A nanobody against a bacterial DUF192 domain-containing protein

Target sequence: MITRKSYFYLLVITSYISIIYSSSSLSNNPNSLSELKNWGKGVVTVQTTKTENAKFRVVIAKSNKERRQGLMHIESMKDNEGMIFIFNPPRKVSMWMRNTPMTLDMIFINKDGEIITIENSATPYSTKGIPSNGSIKWVLEINGGLSERLNIKAGDSVKLSTIEALAEE

Starting nanobody sequence: EVQLVESGGGLVQAGGSLRLFCAASGFTLSGAIMAWLRQAPGKRREWVALITGPDDTDYADSVKDRFTISRDNAKNTVSLQMNSLKPEDTAIYFCARLEYDNGALWGQGTQVTVSS

In silico complex, binder last:
Amino acid sequence: MITRKSYFYLLVITSYISIIYSSSSLSNNPNSLSELKNWGKGVVTVQTTKTENAKFRVVIAKSNKERRQGLMHIESMKDNEGMIFIFNPPRKVSMWMRNTPMTLDMIFINKDGEIITIENSATPYSTKGIPSNGSIKWVLEINGGLSERLNIKAGDSVKLSTIEALAEE
Amino acid sequence: EVQLVESGGGLVQAGGSLRLFCAASGFTLSGAIMAWLRQAPGKRREWVALITGPDDTDYADSVKDRFTISRDNAKNTVSLQMNSLKPEDTAIYFCARLEYDNGALWGQGTQVTVSS
């Protein structure tokens, strides 16, 4: 049996949540990578062959908030751009395309920097979980179809160069 | 020996232009990830420009549309064209080759001073 006192506390909590959501709903969602201000930047190099490497300028998602945001609402990016998600410590993850209008390739990279799984052309807006199928330290998200066009495969080596580390010296 | 040597710094009036050069020796710039950074007196070093491929460049917001990074593989050099210079651009400018795992090969730097 719910008492009057318990009901009152529930109402107050609900009211505060509504007020907070109303205030935060005034924020614009970013729709381009350049609007992700103050996010880390870096360069990902995928070593696909002995003489040919693919390079991507990336925005870095390393906090829980950044990883949840991901590429949601981003409408496009260049074929030399992407996002790298960092998981420290490395762990099994499940990714999705919630609120994501682009078609993306998801490249899952283990602690040794080796690609273990590639999800080609993940469906825009899908909330179906896409499992890493192993413990990973990075997920690289790039334009859908690009991994196939650039011959990026499981077993390829991935390296990351971060710009923030240069600036702090 | 592997090294980077910057040149082309100097004194210039506000609104003027300057071109910096970074000469690489002991390695080939082709395929390298190259950057320019700068450090003003009493400030932290900040990133300015990045080049990862022939037409693959990026810039800090403060220099966008004024600065251009380019690479000359035949001369093994990276350059920074700086236009519409402001007093705030006064700094020591460093050329760097980004390495994996947060390392870099650094040049010694070249001073740029923009008078008002």

The site spans target strands carrying K41, V43, K55, R57 and K159 to T162, a helical stretch including I163 and L166, and loop residues K37, N80 and E169. Numbering is sequential along each chain and follows no antibody scheme. All structures and binding effects here are predicted by computer; none is measured. Each variant is compared with the parent sequence, the best design up to that point.

1. G31R+T52S+L98V gives a predicted loss. In CDR2, S52 gives up the packing of T52 on target V43, and in CDR3 the shorter V98 keeps target L166 but loses S161. R31, like the glycine, only grazes target K55. Reduced packing is a plausible cause, though no single replacement can be blamed.

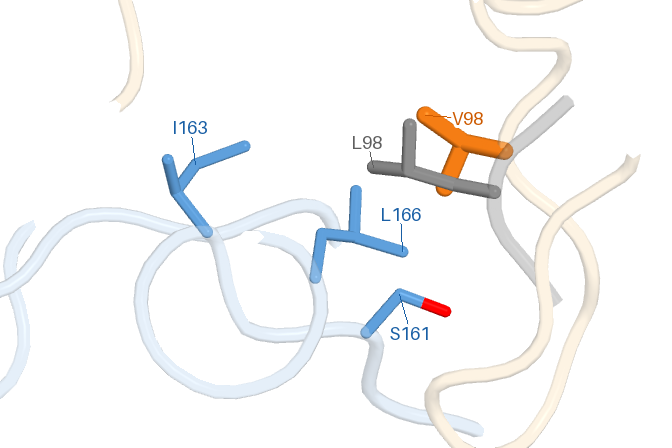
L98V beside target S161, I163 and L166, with the old side chain gray, the new one orange and target residues blue. Here and below, any dashes link polar atoms that lie close in one sampled model; the text goes by what most predictions agree on, which may be fewer bonds.

2. With A104L, computed binding goes down. The CDR3 alanine rests on target L166, whereas leucine finds no steady contact, and binder N102 loses its packing on target A165. The larger side chain apparently does not fit against this helix.

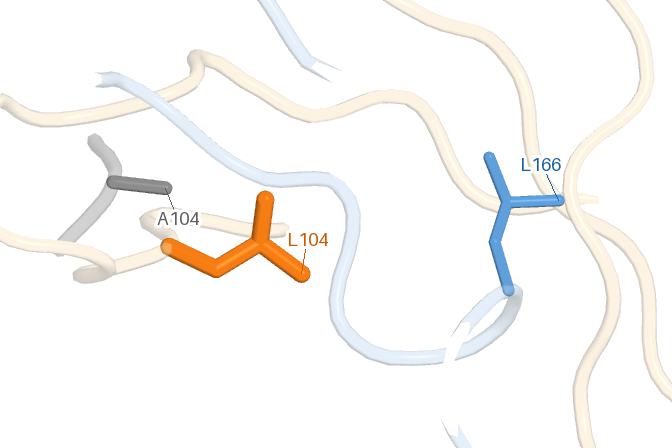
A104L with target L166.

3. N102P is about neutral in prediction. Proline gives up this CDR3 residue's hydrogen bond to target T162 and its packing on A165. Neighboring binder D101 takes over hydrogen bonding to T162, which may compensate.

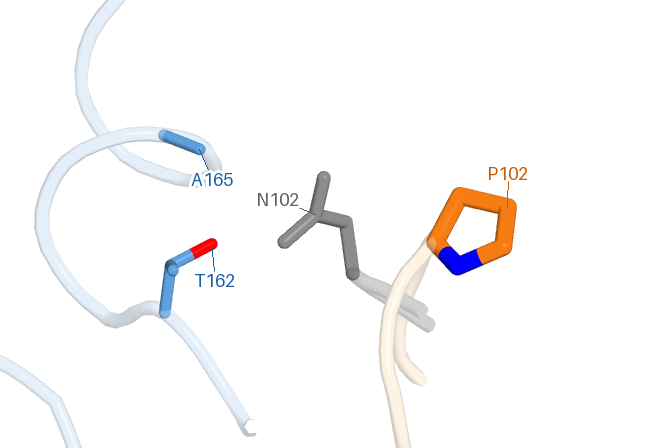
N102P with target T162 and A165.

4. T57L leaves computed binding about level. Both threonine and leucine at this CDR2 position merely brush target R57, so the added hydrophobic surface has little to cover.

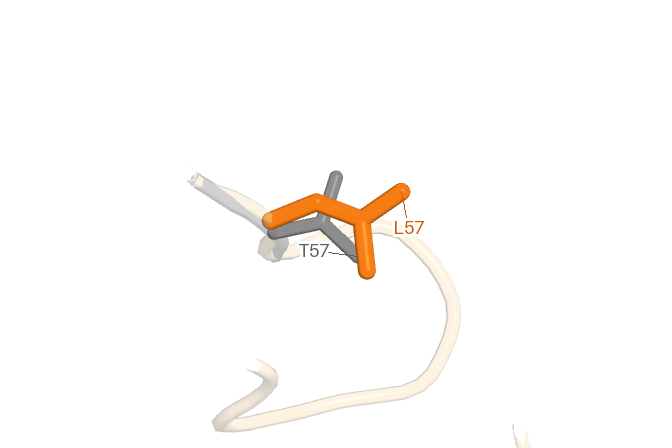
T57L, with no target residue near enough to draw.

5. For D101G the predicted effect is positive, and the variant becomes the parent sequence. The CDR3 aspartate hardly reaches target L160, but glycine forms a backbone-to-backbone hydrogen bond with it. Lacking a side chain, glycine probably lets the loop lie closer to the target strand.

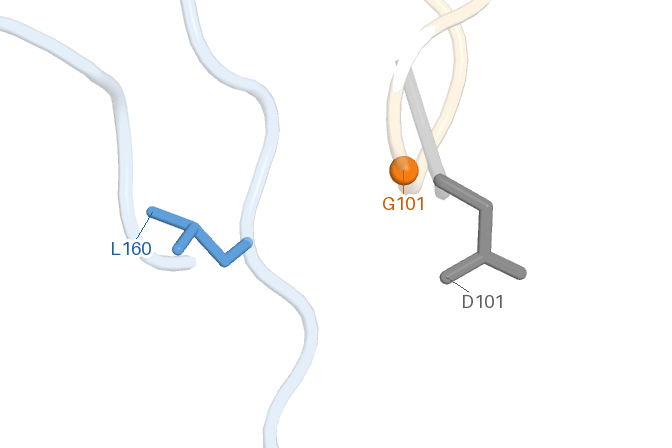
D101G with target L160.

6. Y100V+G101R+A104D brings a large predicted loss. No reliable binding arrangement emerges, so new contacts cannot be assigned. In the parent sequence, these CDR3 positions pack on target K159, bond to the L160 backbone and rest on L166, respectively. Crowding the strand with arginine or placing a charge against leucine could each be costly.

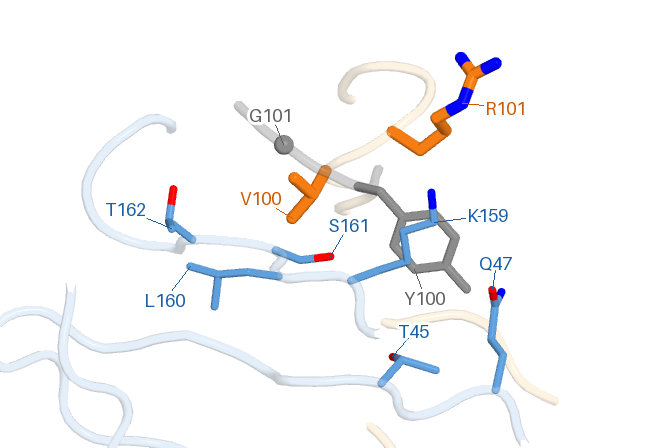
G101R and Y100V laid onto the earlier design's pose, with target T45, Q47 and K159 to T162.

7. Computed binding goes up with T52V+E99L+Y100E, and all three are carried forward. Valine exchanges threonine's hydroxyl for a methyl and extends its packing from target V43 to K55 and R57. L99 keeps the backbone hydrogen bond to target S161, while E100 still packs on target K159, now with a complementary charge but no salt bridge. Binder G101 also adds backbone bonding to target T162. The credit belongs to the set.

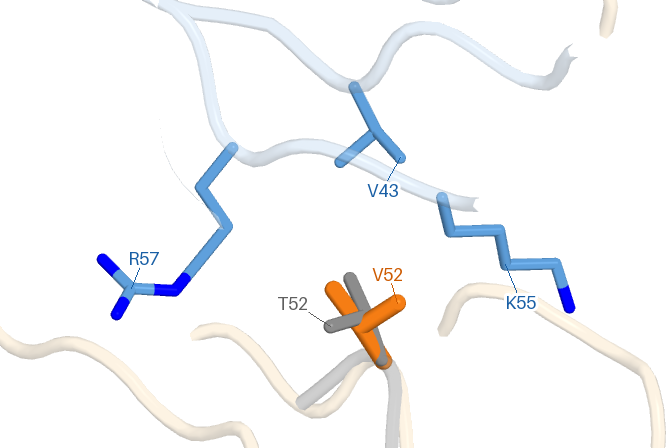
T52V with target V43, K55 and R57.

8. The predicted effect of G101H is negative. Histidine loses the backbone hydrogen bonds to target L160 and T162, leaving only a faint touch on L160. As with the original aspartate, a side chain here seems to hinder backbone pairing.

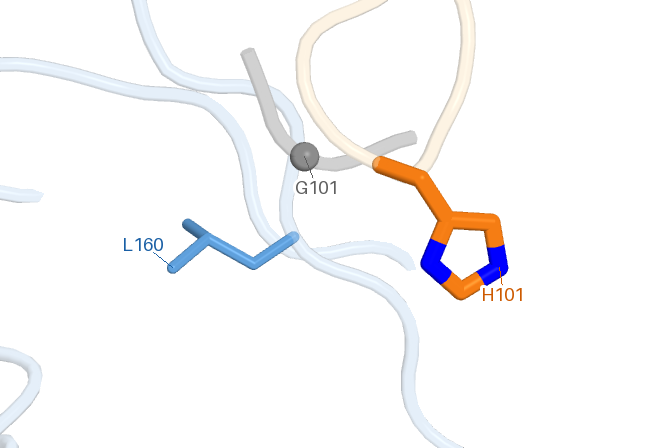
G101H with target L160.

9. Under I33P+L50I+E100D, computed binding goes down. P33 in CDR1 still packs on target V43, and D100 on K159. I50 in CDR2 keeps target I163 but loses R57, and binder G101 no longer bonds to target T162. Either loss may matter, and the replacements cannot be separated.

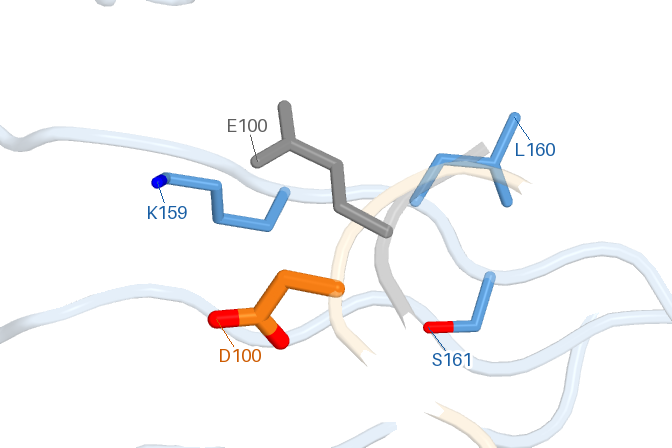
E100D with target K159, L160 and S161.

10. T57S makes little predicted difference. Serine, like threonine and leucine, stays at the fringe of target R57, suggesting that this side chain contributes little.

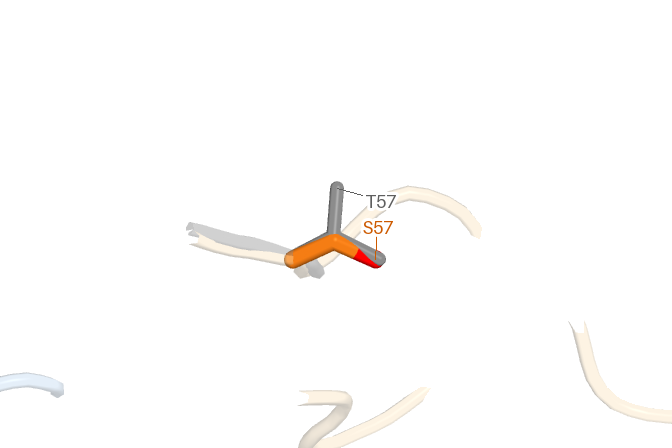
T57S, with no target residue within drawing range.

11. Computed binding goes down sharply with L50S+D58R+L98N, and the complex cannot be modelled with confidence. The leucines it removes pack on target R57 and I163 (L50) and S161 (L98). The CDR2 aspartate forms salt bridges with target K41 and R57, which an arginine would be expected to repel. Lost packing and reversed charge may both contribute.

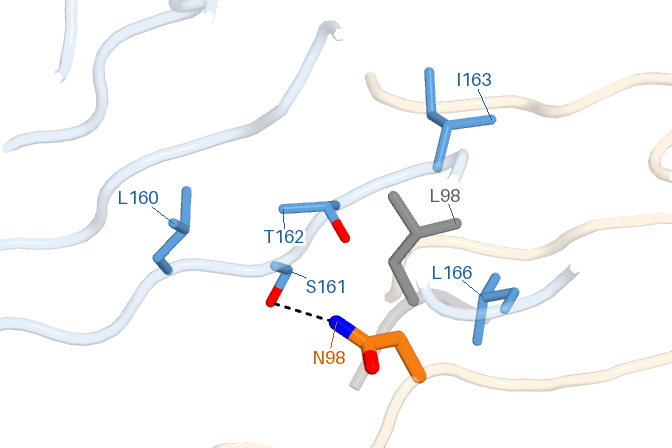
L98N with target L160 to I163 and L166.

12. D58E produces a predicted loss. Glutamate keeps the salt bridges to target K41 and R57 and the packing on R57, so the contacts do not explain the result. The longer side chain may reach the same partners with poorer geometry.

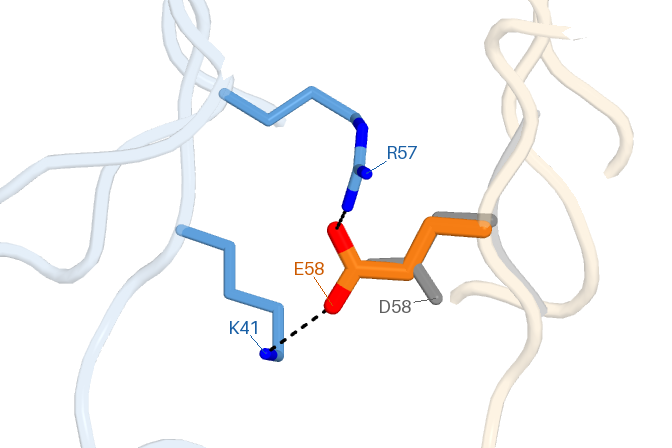
D58E with target K41 and R57.

13. For I33F the predicted effect is strongly negative. Phenylalanine still packs on target V43, but the nanobody shifts. Binder V52 comes off target V43 and K55, and framework D61 loses its salt bridge to target K37. The ring seems too bulky for this spot, and new framework contacts with target A167 do not make up for it.

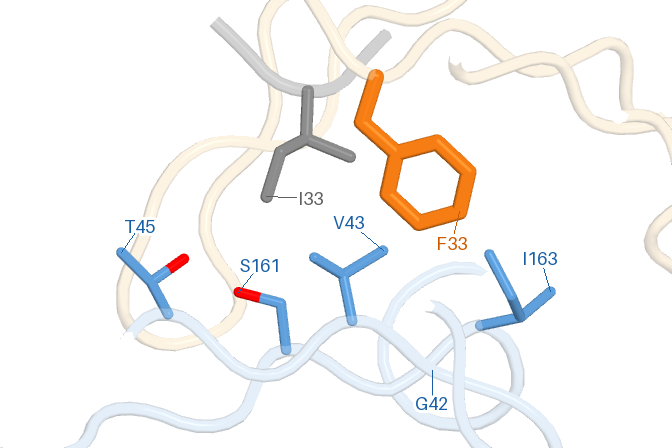
I33F with target G42, V43, T45, S161 and I163.

14. With I33S, computed binding is roughly unchanged. Serine only skims target V43 and K55, the nanobody shifts, and its G101 loses the backbone bonds to target L160 and T162. New contacts may offset this, including framework L37 on target A167 and a hydrogen bond from framework R45 to the target E169 backbone. Position 33 appears to tolerate shrinking better than enlargement.

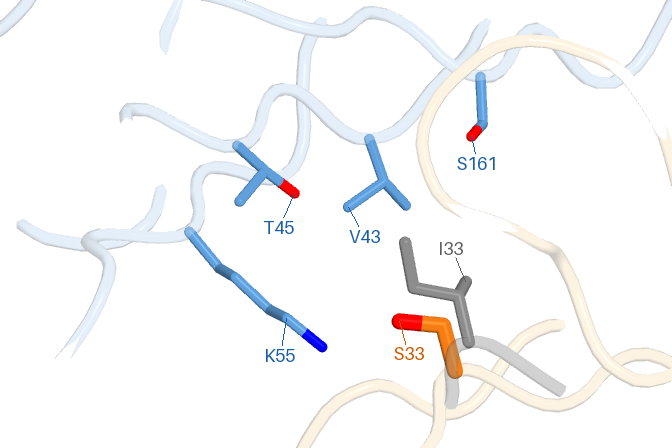
I33S with target V43, T45, K55 and S161.

15. G103D yields a predicted gain and joins the parent sequence. The CDR3 glycine has no steady contact, and aspartate only grazes target L166. Elsewhere, binder I33 regains packing on target K55, and framework R45 bonds to the target L166 backbone and packs on E169. The benefit is probably indirect, perhaps through a more restrained loop.

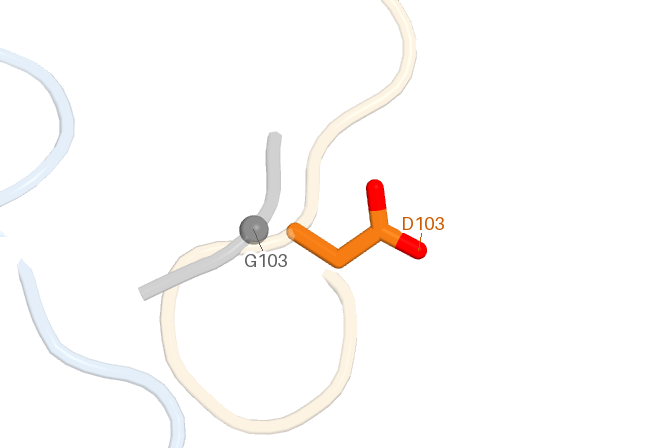
G103D, with no target residue close enough to show.

16. The predicted effect of G31R alone is about neutral. Where the CDR1 glycine scarcely meets target K55, R31 makes a backbone hydrogen bond to it and a salt bridge with target E52. Such peripheral polar contacts may only repay the cost of displacing water.

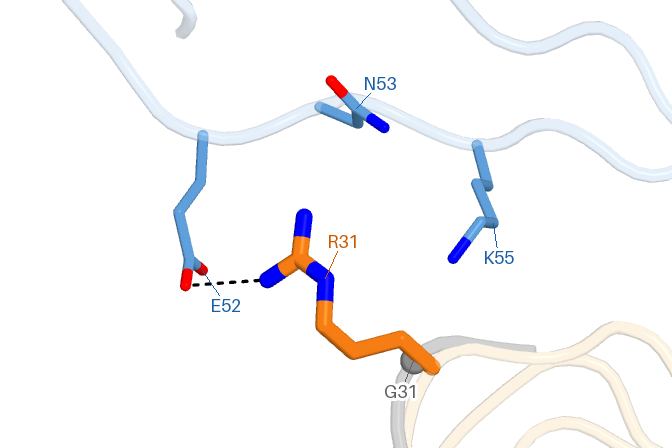
G31R with target E52, N53 and K55.

17. V52Y results in a predicted loss. Tyrosine retains packing on target V43, K55 and R57 and adds a hydrogen bond to N80. However, binder D56 loses its salt bridge to target R57, D58 its bridge to K41, and L50 its packing on I163. The ring appears to gain its bond by disturbing its CDR2 neighbors.

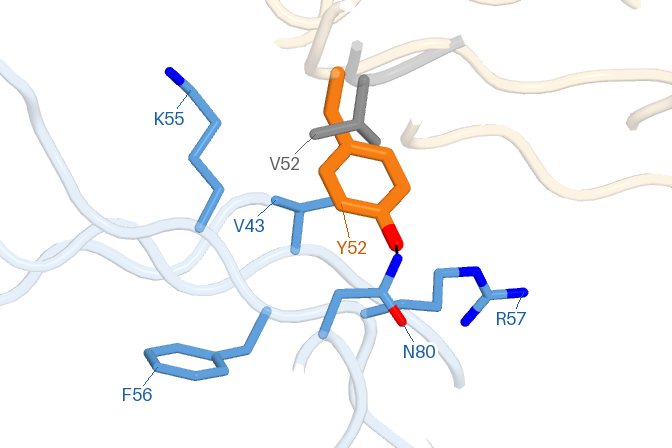
V52Y with target V43, K55, F56, R57 and N80.

The best design overall is variant 15, carrying T52V+E99L+Y100E+D101G+G103D. It shows a large predicted gain over the start, and its interface is modelled with confidence.

Final sequence: EVQLVESGGGLVQAGGSLRLFCAASGFTLSGAIMAWLRQAPGKRREWVALIVGPDDTDYADSVKDRFTISRDNAKNTVSLQMNSLKPEDTAIYFCARLLEGNDALWGQGTQVTVSS

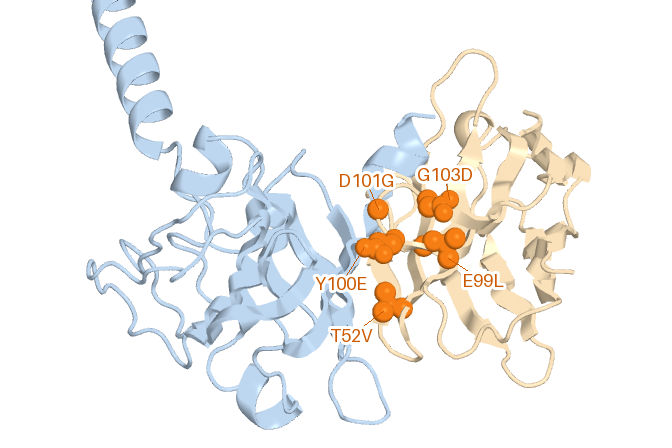
The final complex, with the target pale blue, the nanobody pale orange and side chains that differ from the start as orange spheres.

Against this target, the predictions favor acidic side chains facing its basic residues: binder D56 and D58 at target R57, D58 also at K41, and D61 at K37. Aspartate is preferred to glutamate at position 58. Along target S161 and its strand, they favor backbone hydrogen bonding from binder positions 99 and 101, with glycine at 101. Aspartate at binder position 103 appears to help indirectly.

The favored packing uses compact aliphatic side chains around target V43, binder I33 and V52, although serine is tolerated at 33. Binder W47 and L50 cover target I163, while L37, L98, A104 and W106 surround target L166. Binder positions 31, 57 and 102 accept the replacements tried singly. The predictions argue against aromatic rings at binder positions 33 and 52, a side chain at 101, and added bulk at 104.